Designing a minibinder against a LysR family transcriptional regulator

The surface covered on this target, a LysR family transcriptional regulator from Desulfonatronum, consists of an exposed strand edge, a neighbouring helix and the loops around them. A 66-residue minibinder pairs its first strand with that edge and lays its first helix against the target's helix. All structures and outcomes here are computed rather than measured, with each effect coming from a comparison of predicted interfaces.

Target sequence: MEHHPCQDAKQTPILRLHVWFEVDTGHFFGLGRAQLLERIQQHGSLRKAAEEMHMSYRAAWGKIKNSEEVMGIKLVEKVGGNKSGYRLTNEGRRIMEQFFAWYKQLEKTALQSGGEMLPWEARRFRADD

Starting binder: QDDFFAISREAAKKIAMKLKDLIKEQIPDGVRAVLEIEFSPSNFKDMSDEELKEYKDSSRLRMEFS

Folding the sequences together gives this model.
């Protein structure tokens, strides 16, 4: 029998999973920043990526530069003459892709284990949640 | 019967322990990883502020690894 995404709406647990990395000065990379990089790749624009993630351009820029400083690598680079044109560097794309592959592994493990432990069938978080 | 939060928090604890090894293998020296995990009900958006506070106090699990 095929499971419907909205099956048992009252009792369908939604997995909410957040993971990030810190050094002594705090948070420097995690799910949120990986999502920001993904949006930069999709739009070619830091401004559009920031808008889609509901943050100011300056906040988004600051998060990326903080990550670059802590990690010692460039994640993004400017494209063209406009201030908001950006793309991922090769290193930035690789780090983003490796993080999402790892995150999906964590999410899959959590959902599979949840299916064994919960009396309800859990589902992953979606944007309209 | 209103065991959703207790059952969900217990599952989150056990799942976090299963995720531990996957997370620790990715932690460089000098770095901590932080995990927050919970199972929320599908009607989460319909909850009052008081219900949300009680839910978060009883369901959300936060763990750190180094």

Target residues are always identified as the target's, and all others belong to the binder. Each variant is made from the best design so far and compared with it, and its replacements carry forward only if it improves on that design.

1. The first variant is I15V+L19F+E36D+I37G. I15 and L19 rest on the target's helix, E36 pairs with target H18 and touches target W20, and I37 meets target L15 and L17. Together the replacements are predicted to weaken binding greatly, so the starting design stays. The binder can no longer be placed reliably. Glycine may destabilize the pairing strand while removing a nonpolar contact, but any of the four changes could contribute.

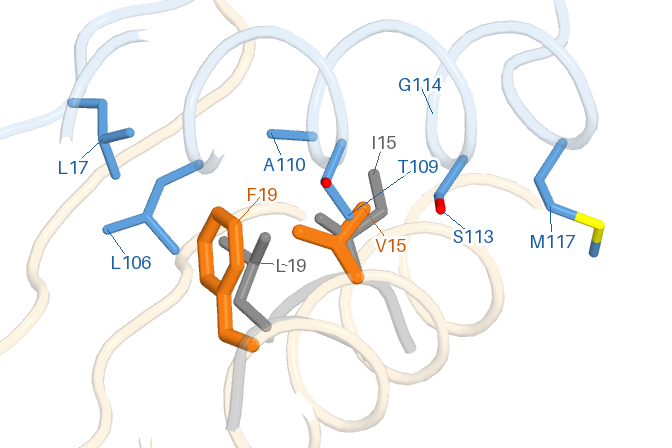
L19F and I15V near target L106, T109, A110, S113 and M117, with old side chains in gray, new ones in orange and target residues in blue. These views use one predicted model apiece and draw its polar contacts as dashes; the text follows the consensus of the predictions, so the two can differ.

2. Next comes F4L+A33L+E38D+F44I. F4 touches target P13 and W120, A33 touches target F21, and E38 and F44 lie against target R16. Swapped in, the set impairs modelled binding and is dropped. L33 reaches further, to target V19 and W102, but L4 loses target P13 and I44 only grazes target R16. Losing the aromatic rings may cost more than the larger residue at 33 returns.

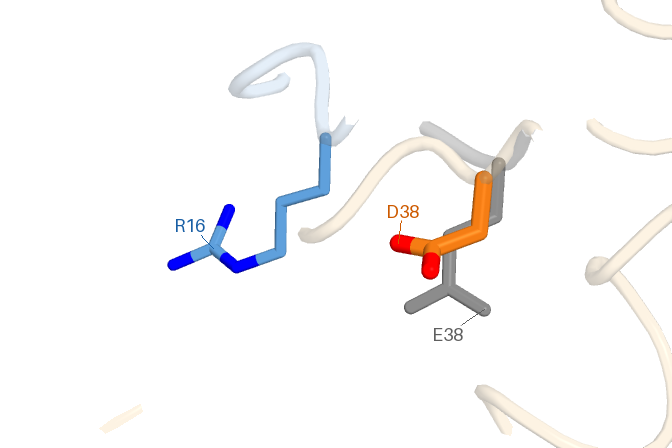
E38D beside target R16.

3. E38T+S40L alters the pairing strand. Both old side chains lie against target R16, and S40 hydrogen-bonds to it. For this variant the predicted strength of binding grows, and it becomes the best design so far. Backbone pairing survives at both positions, while L40 rests against target R16 and F125. Leucine plausibly covers nonpolar surface that serine cannot reach, though threonine's preference for strands may also help.

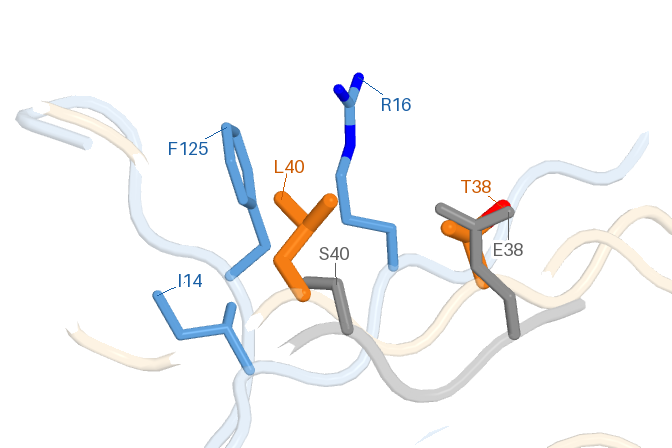
S40L and E38T with target I14, R16 and F125.

4. Q26I+L35Y replaces a glutamine against target W102 and a leucine that meets target L17 in the starting design. The variant is predicted to associate far less readily and is set aside. I26 still touches target W102, but Y35 lies on target V19, and I37 loses target L17. The bulky tyrosine may disturb the fit along the strand, although its effect cannot be separated from that of Q26I.

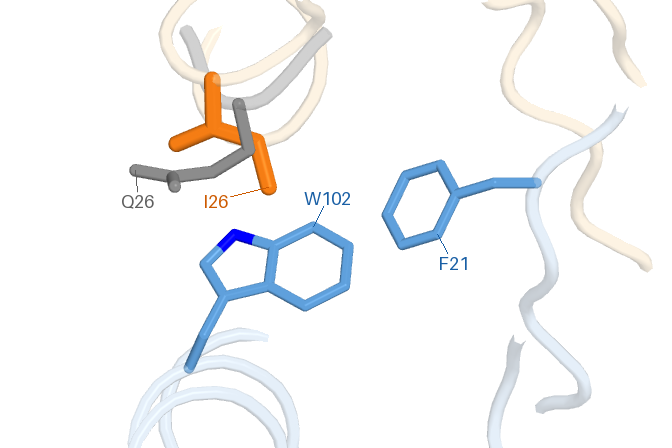
Q26I with target F21 and W102.

5. In A11T+F39L, both old residues touch target L118, and F39 also covers target P13 and L15. The pair has a roughly neutral influence on computed binding and is not kept. T11 adds target M117, while L39 retains only target L15. A gain may offset a loss, or neither may matter much.

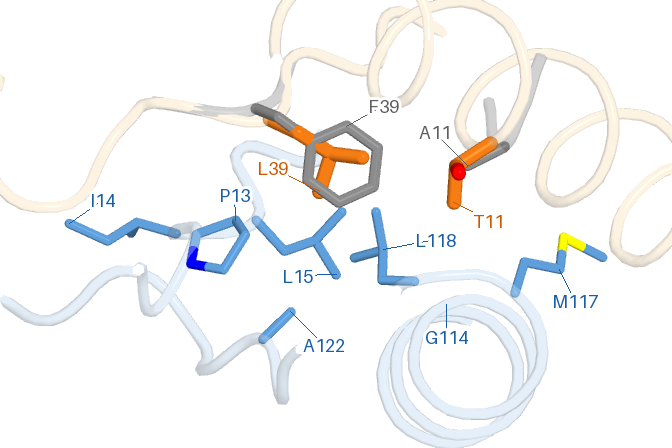
F39L and A11T among target P13, L15, M117 and L118.

6. Consider Q1K+F4A+A33D+L40Q. Q1 has no lasting partner, F4 touches target P13 and W120, A33 meets target F21, and L40 lies on target R16 and F125. Applied to this binder, the set is expected to yield a much looser complex, and it is discarded. No dependable arrangement emerges, so the new contacts are unknown. Removing a ring and putting polar groups beside the target's aromatic residues probably weakens several patches at once.

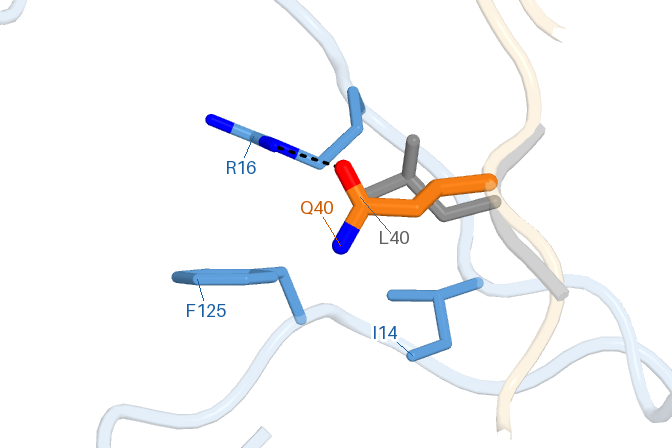
L40Q with target I14, R16 and F125.

7. K14Y+K56I replaces two lysines, K14 against target M117 and K56 close to the positive charge of target R16. The pair is predicted to strengthen binding and is carried forward. Y14 spreads over target S113, E116 and M117 and hydrogen-bonds to that glutamate, while I56 just brushes target R16. Broader coverage of the helix and relief of charge repulsion are both reasonable explanations.

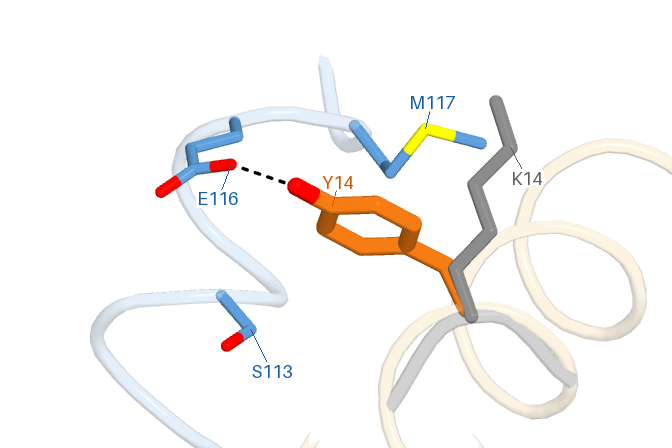
K14Y with target S113, E116 and M117.

8. In I7M+R60T, I7 sits against target L118, P119 and W120, while R60 has no regular partner. The change leaves modelled binding essentially unaltered and is not adopted. M7 keeps target L118 and P119 but loses the tryptophan, and T60 skims target R16. Methionine seems an adequate nonpolar substitute on this loop.

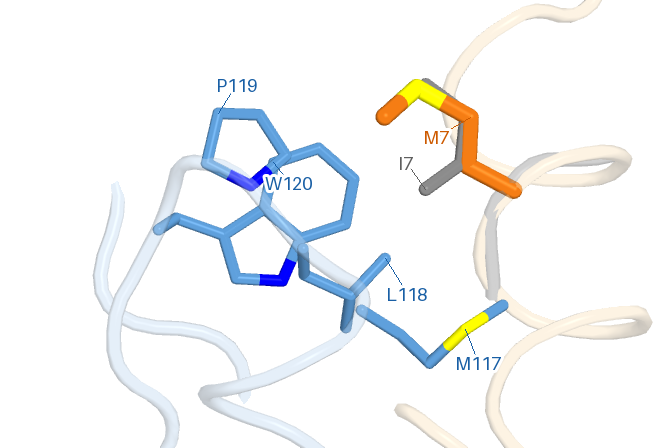
I7M beside target M117, L118, P119 and W120.

9. Now take E10K+Q26A+V34I+L40A. E10 grazes target M117, Q26 touches target W102, V34 meets target W20 and E22, and L40 covers target R16 and F125. The computed strength of binding shrinks, so the set is dropped. K10 settles against target M117, and A26 and I34 keep their predecessors' partners. A40 holds the backbone pairing but loses leucine's side-chain contacts, which is a likely, though unisolated, cause.

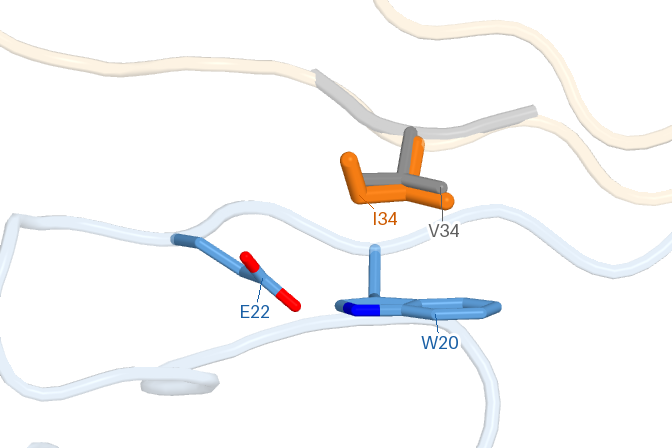
V34I with target W20 and E22.

10. K18L+L22F+L40R+F44M spans the site. K18 touches target S113, L22 meets target W102, Q105, L106 and T109, L40 covers target R16 and F125, and F44 touches target I14 and D129. The variant is expected to associate much less readily and is not kept. L18 and M44 have little contact, F22 retains only target L106, and R40 brings a positive charge beside target R16. Repulsion probably compounds the lost packing.

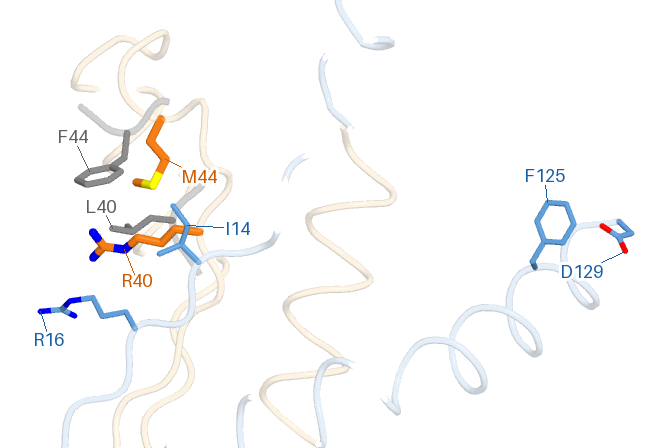
L40R and F44M with target I14, R16, F125 and D129.

11. In L22S+V31Q+V34I+L52K, L22 lies along the target's helix, V31 touches target F21 and F28, V34 meets target W20 and E22, and L52 has no stable partner. The set favors binding in the prediction, and all four replacements carry forward. S22 hydrogen-bonds to target W102, Q31 touches target V23 and F28, and K52 hydrogen-bonds to the backbone of target D129. E36 also gains a salt bridge to target R16. Since V34I keeps the same partners and also appears in variant 9, the other changes seem likelier sources of the gain.

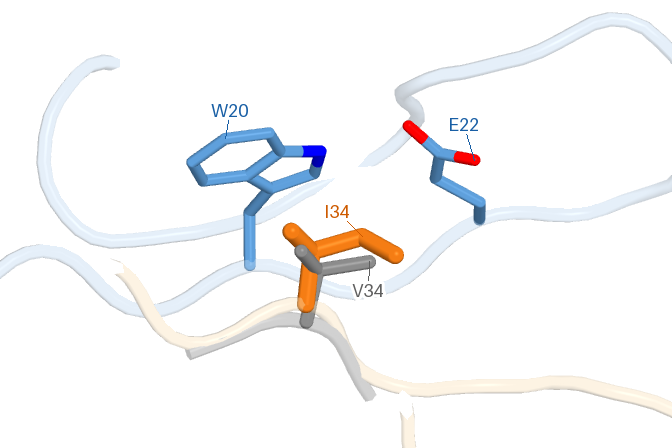
V34I against target W20 and E22.

12. E36S+I37K+S42M+R62E follows. E36 forms the salt bridge to target R16 and, like R62, touches target W20. I37 rests on target L17, and S42 meets target Q11 and T12. The set yields a far looser binder by prediction and is rejected. With no trustworthy model of the complex, we can only suspect the missing salt bridge and the charge placed against a target leucine.

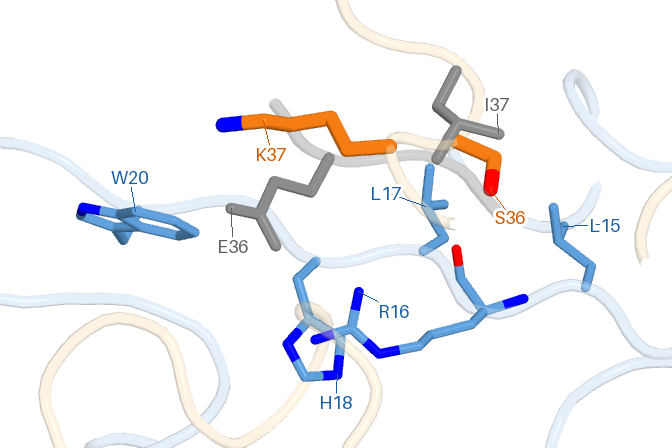
E36S and I37K, laid onto the earlier design's pose, with target R16, L17, H18 and W20.

13. L19E+I37V changes a leucine on target L106 and T109 and an isoleucine on target L17. It is predicted to leave binding about unchanged, so the best design so far stands. E19 still touches target L106 and hydrogen-bonds to target T109, while V37 keeps target L17. Unlike the glycine and lysine tried earlier, valine preserves a branched nonpolar side chain, which may be what position 37 needs.

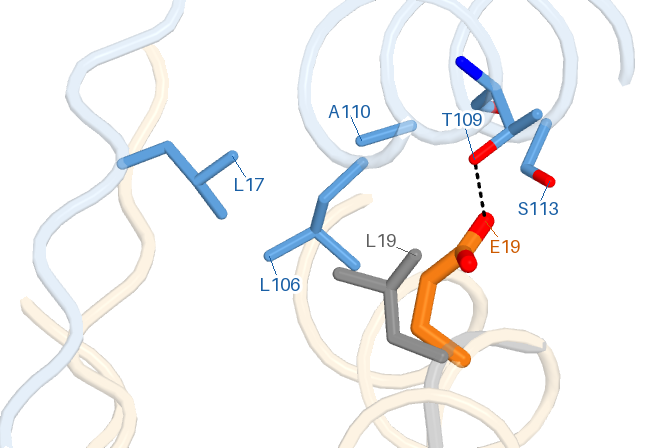
L19E with target L17, L106 and T109.

14. E36R+T38I acts beside target R16, which pairs its charge with E36 and lies against T38. Swapped in, the change impairs computed binding and is dropped. Both positions keep their backbone hydrogen bonds, and I38 still touches target R16, but the salt bridge is gone. Reversing the charge at 36 is the more apparent explanation.

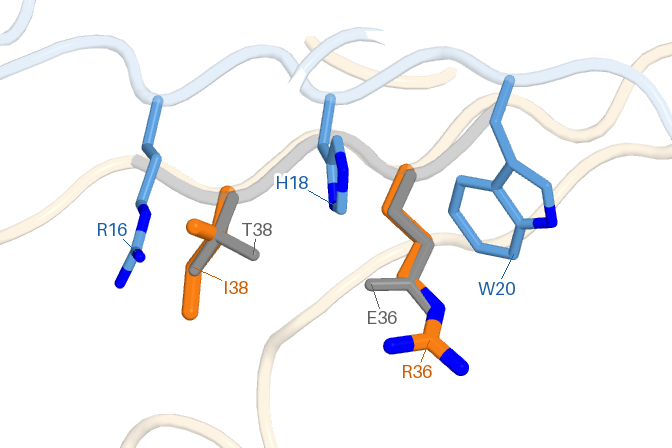
E36R and T38I with target R16, H18 and W20.

15. L19E+Q31M again replaces the leucine on target L106 and T109, now along with the glutamine on target V23 and F28. The predicted strength of binding persists, and neither replacement is kept. E19 repeats its hydrogen bond to target T109, and M31 has the same partners as glutamine. Both positions appear to accept polar as well as nonpolar side chains.

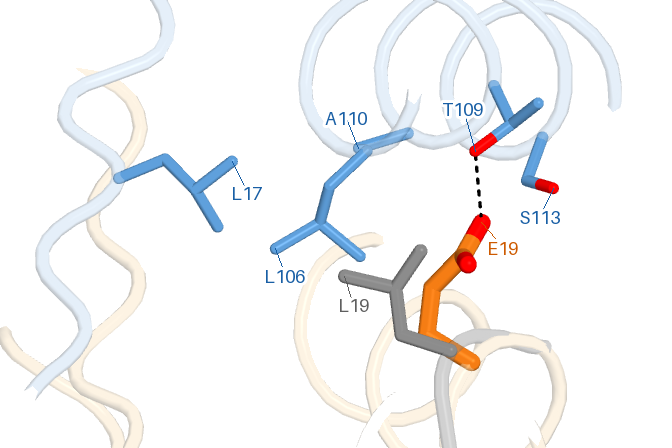
L19E near target L106, T109, A110 and S113.

16. In F4L+Q26P+L40S+S58N, F4 touches target Q11, P13 and W120, Q26 meets target F21 and W102, L40 covers target R16 and F125, and S58 has no consistent partner. The modelled variant associates far less readily and is discarded. L4, P26 and N58 make no lasting contact, and S40 hydrogen-bonds to target R16 but misses target F125. Proline may also distort the end of the binder's first helix.

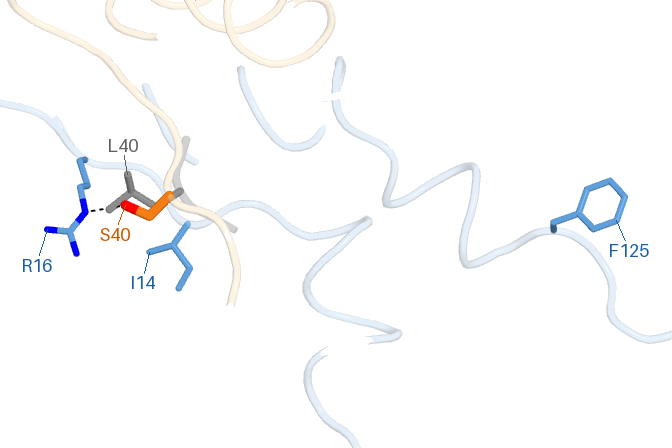
L40S with target I14, R16 and F125.

17. I7F+Y14L alters the first helix, where I7 touches target W120 and Y14 covers target S113, E116 and M117. The pair disfavors predicted binding and is not adopted. F7 adds target P119, but L14 retains only target M117 and cannot supply tyrosine's hydrogen bond. This fits a useful role for Y14, although a poor fit of F7 is not excluded.

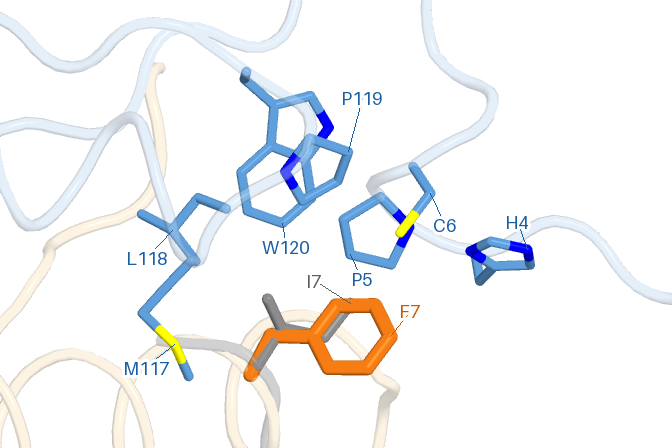
I7F near target M117, L118, P119 and W120.

18. S22G+S42E replaces two serines. S22 hydrogen-bonds to target W102, while S42 bonds through its backbone to target Q11 and touches target T12. The pair is expected to yield a roughly equivalent binder and is not kept. G22 reaches target W102 with a backbone hydrogen bond, and E42 rests on target Q11, suggesting that neither serine side chain is essential.

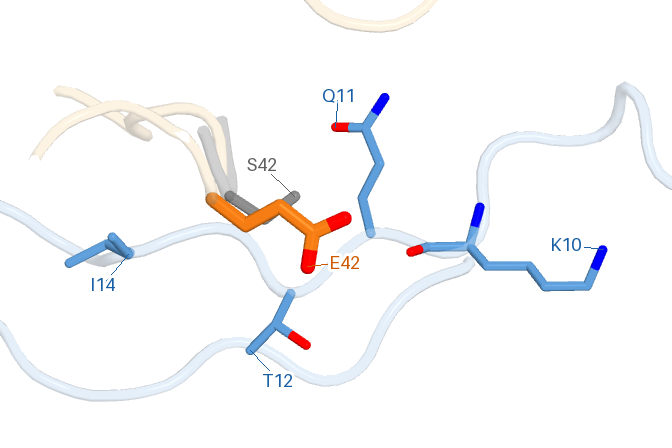
S42E with target K10, Q11, T12 and I14.

The best design overall is variant 11, which carries K14Y+L22S+V31Q+V34I+E38T+S40L+L52K+K56I, gathered from variants 3, 7 and 11. It is predicted to bind far better than the starting design, and its interface is modelled with confidence.

Final binder: QDDFFAISREAAKYIAMKLKDSIKEQIPDGQRAILEITFLPSNFKDMSDEEKKEYIDSSRLRMEFS

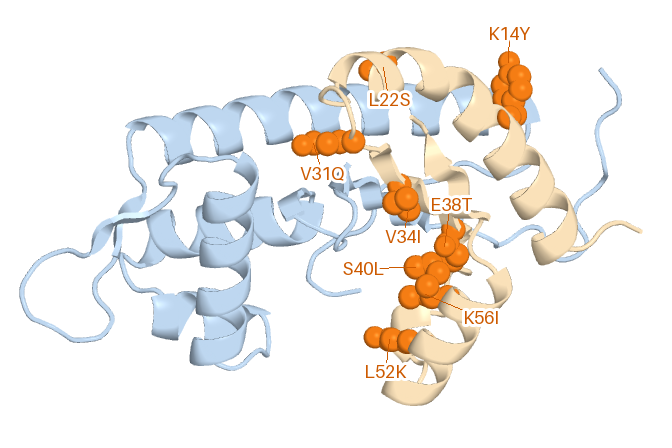
The whole final complex, with the target in pale blue, the binder in pale orange and the side chains that differ from the start as orange spheres.

What does this target want from a binder? Every variant combines replacements, so preferences at single positions remain inferences. The predictions favor a strand whose backbone pairs with the target's edge through positions 32, 34, 36, 38 and 40. Along it they favor leucine at 40 against target R16 and F125, glutamate at 36 to complement that arginine, and isoleucine or valine at 37 on target L17. R32, never varied, forms a salt bridge with target E22.

On the first helix, the predictions favor phenylalanine at 4 against target P13 and W120, tyrosine at 14 beside target E116 and M117, and a small residue at 22 and glutamine at 26 near target W102. On the second helix they favor an uncharged residue at 56 and lysine at 52, which reaches the backbone of target D129. There is some freedom at 7, 11, 19, 31, 39 and 42, each of which takes a replacement in a roughly neutral variant.

The predictions argue against positive charge near target R16, small or polar residues at 40, glycine or lysine at 37, and giving up the aromatic rings at 4 and 14.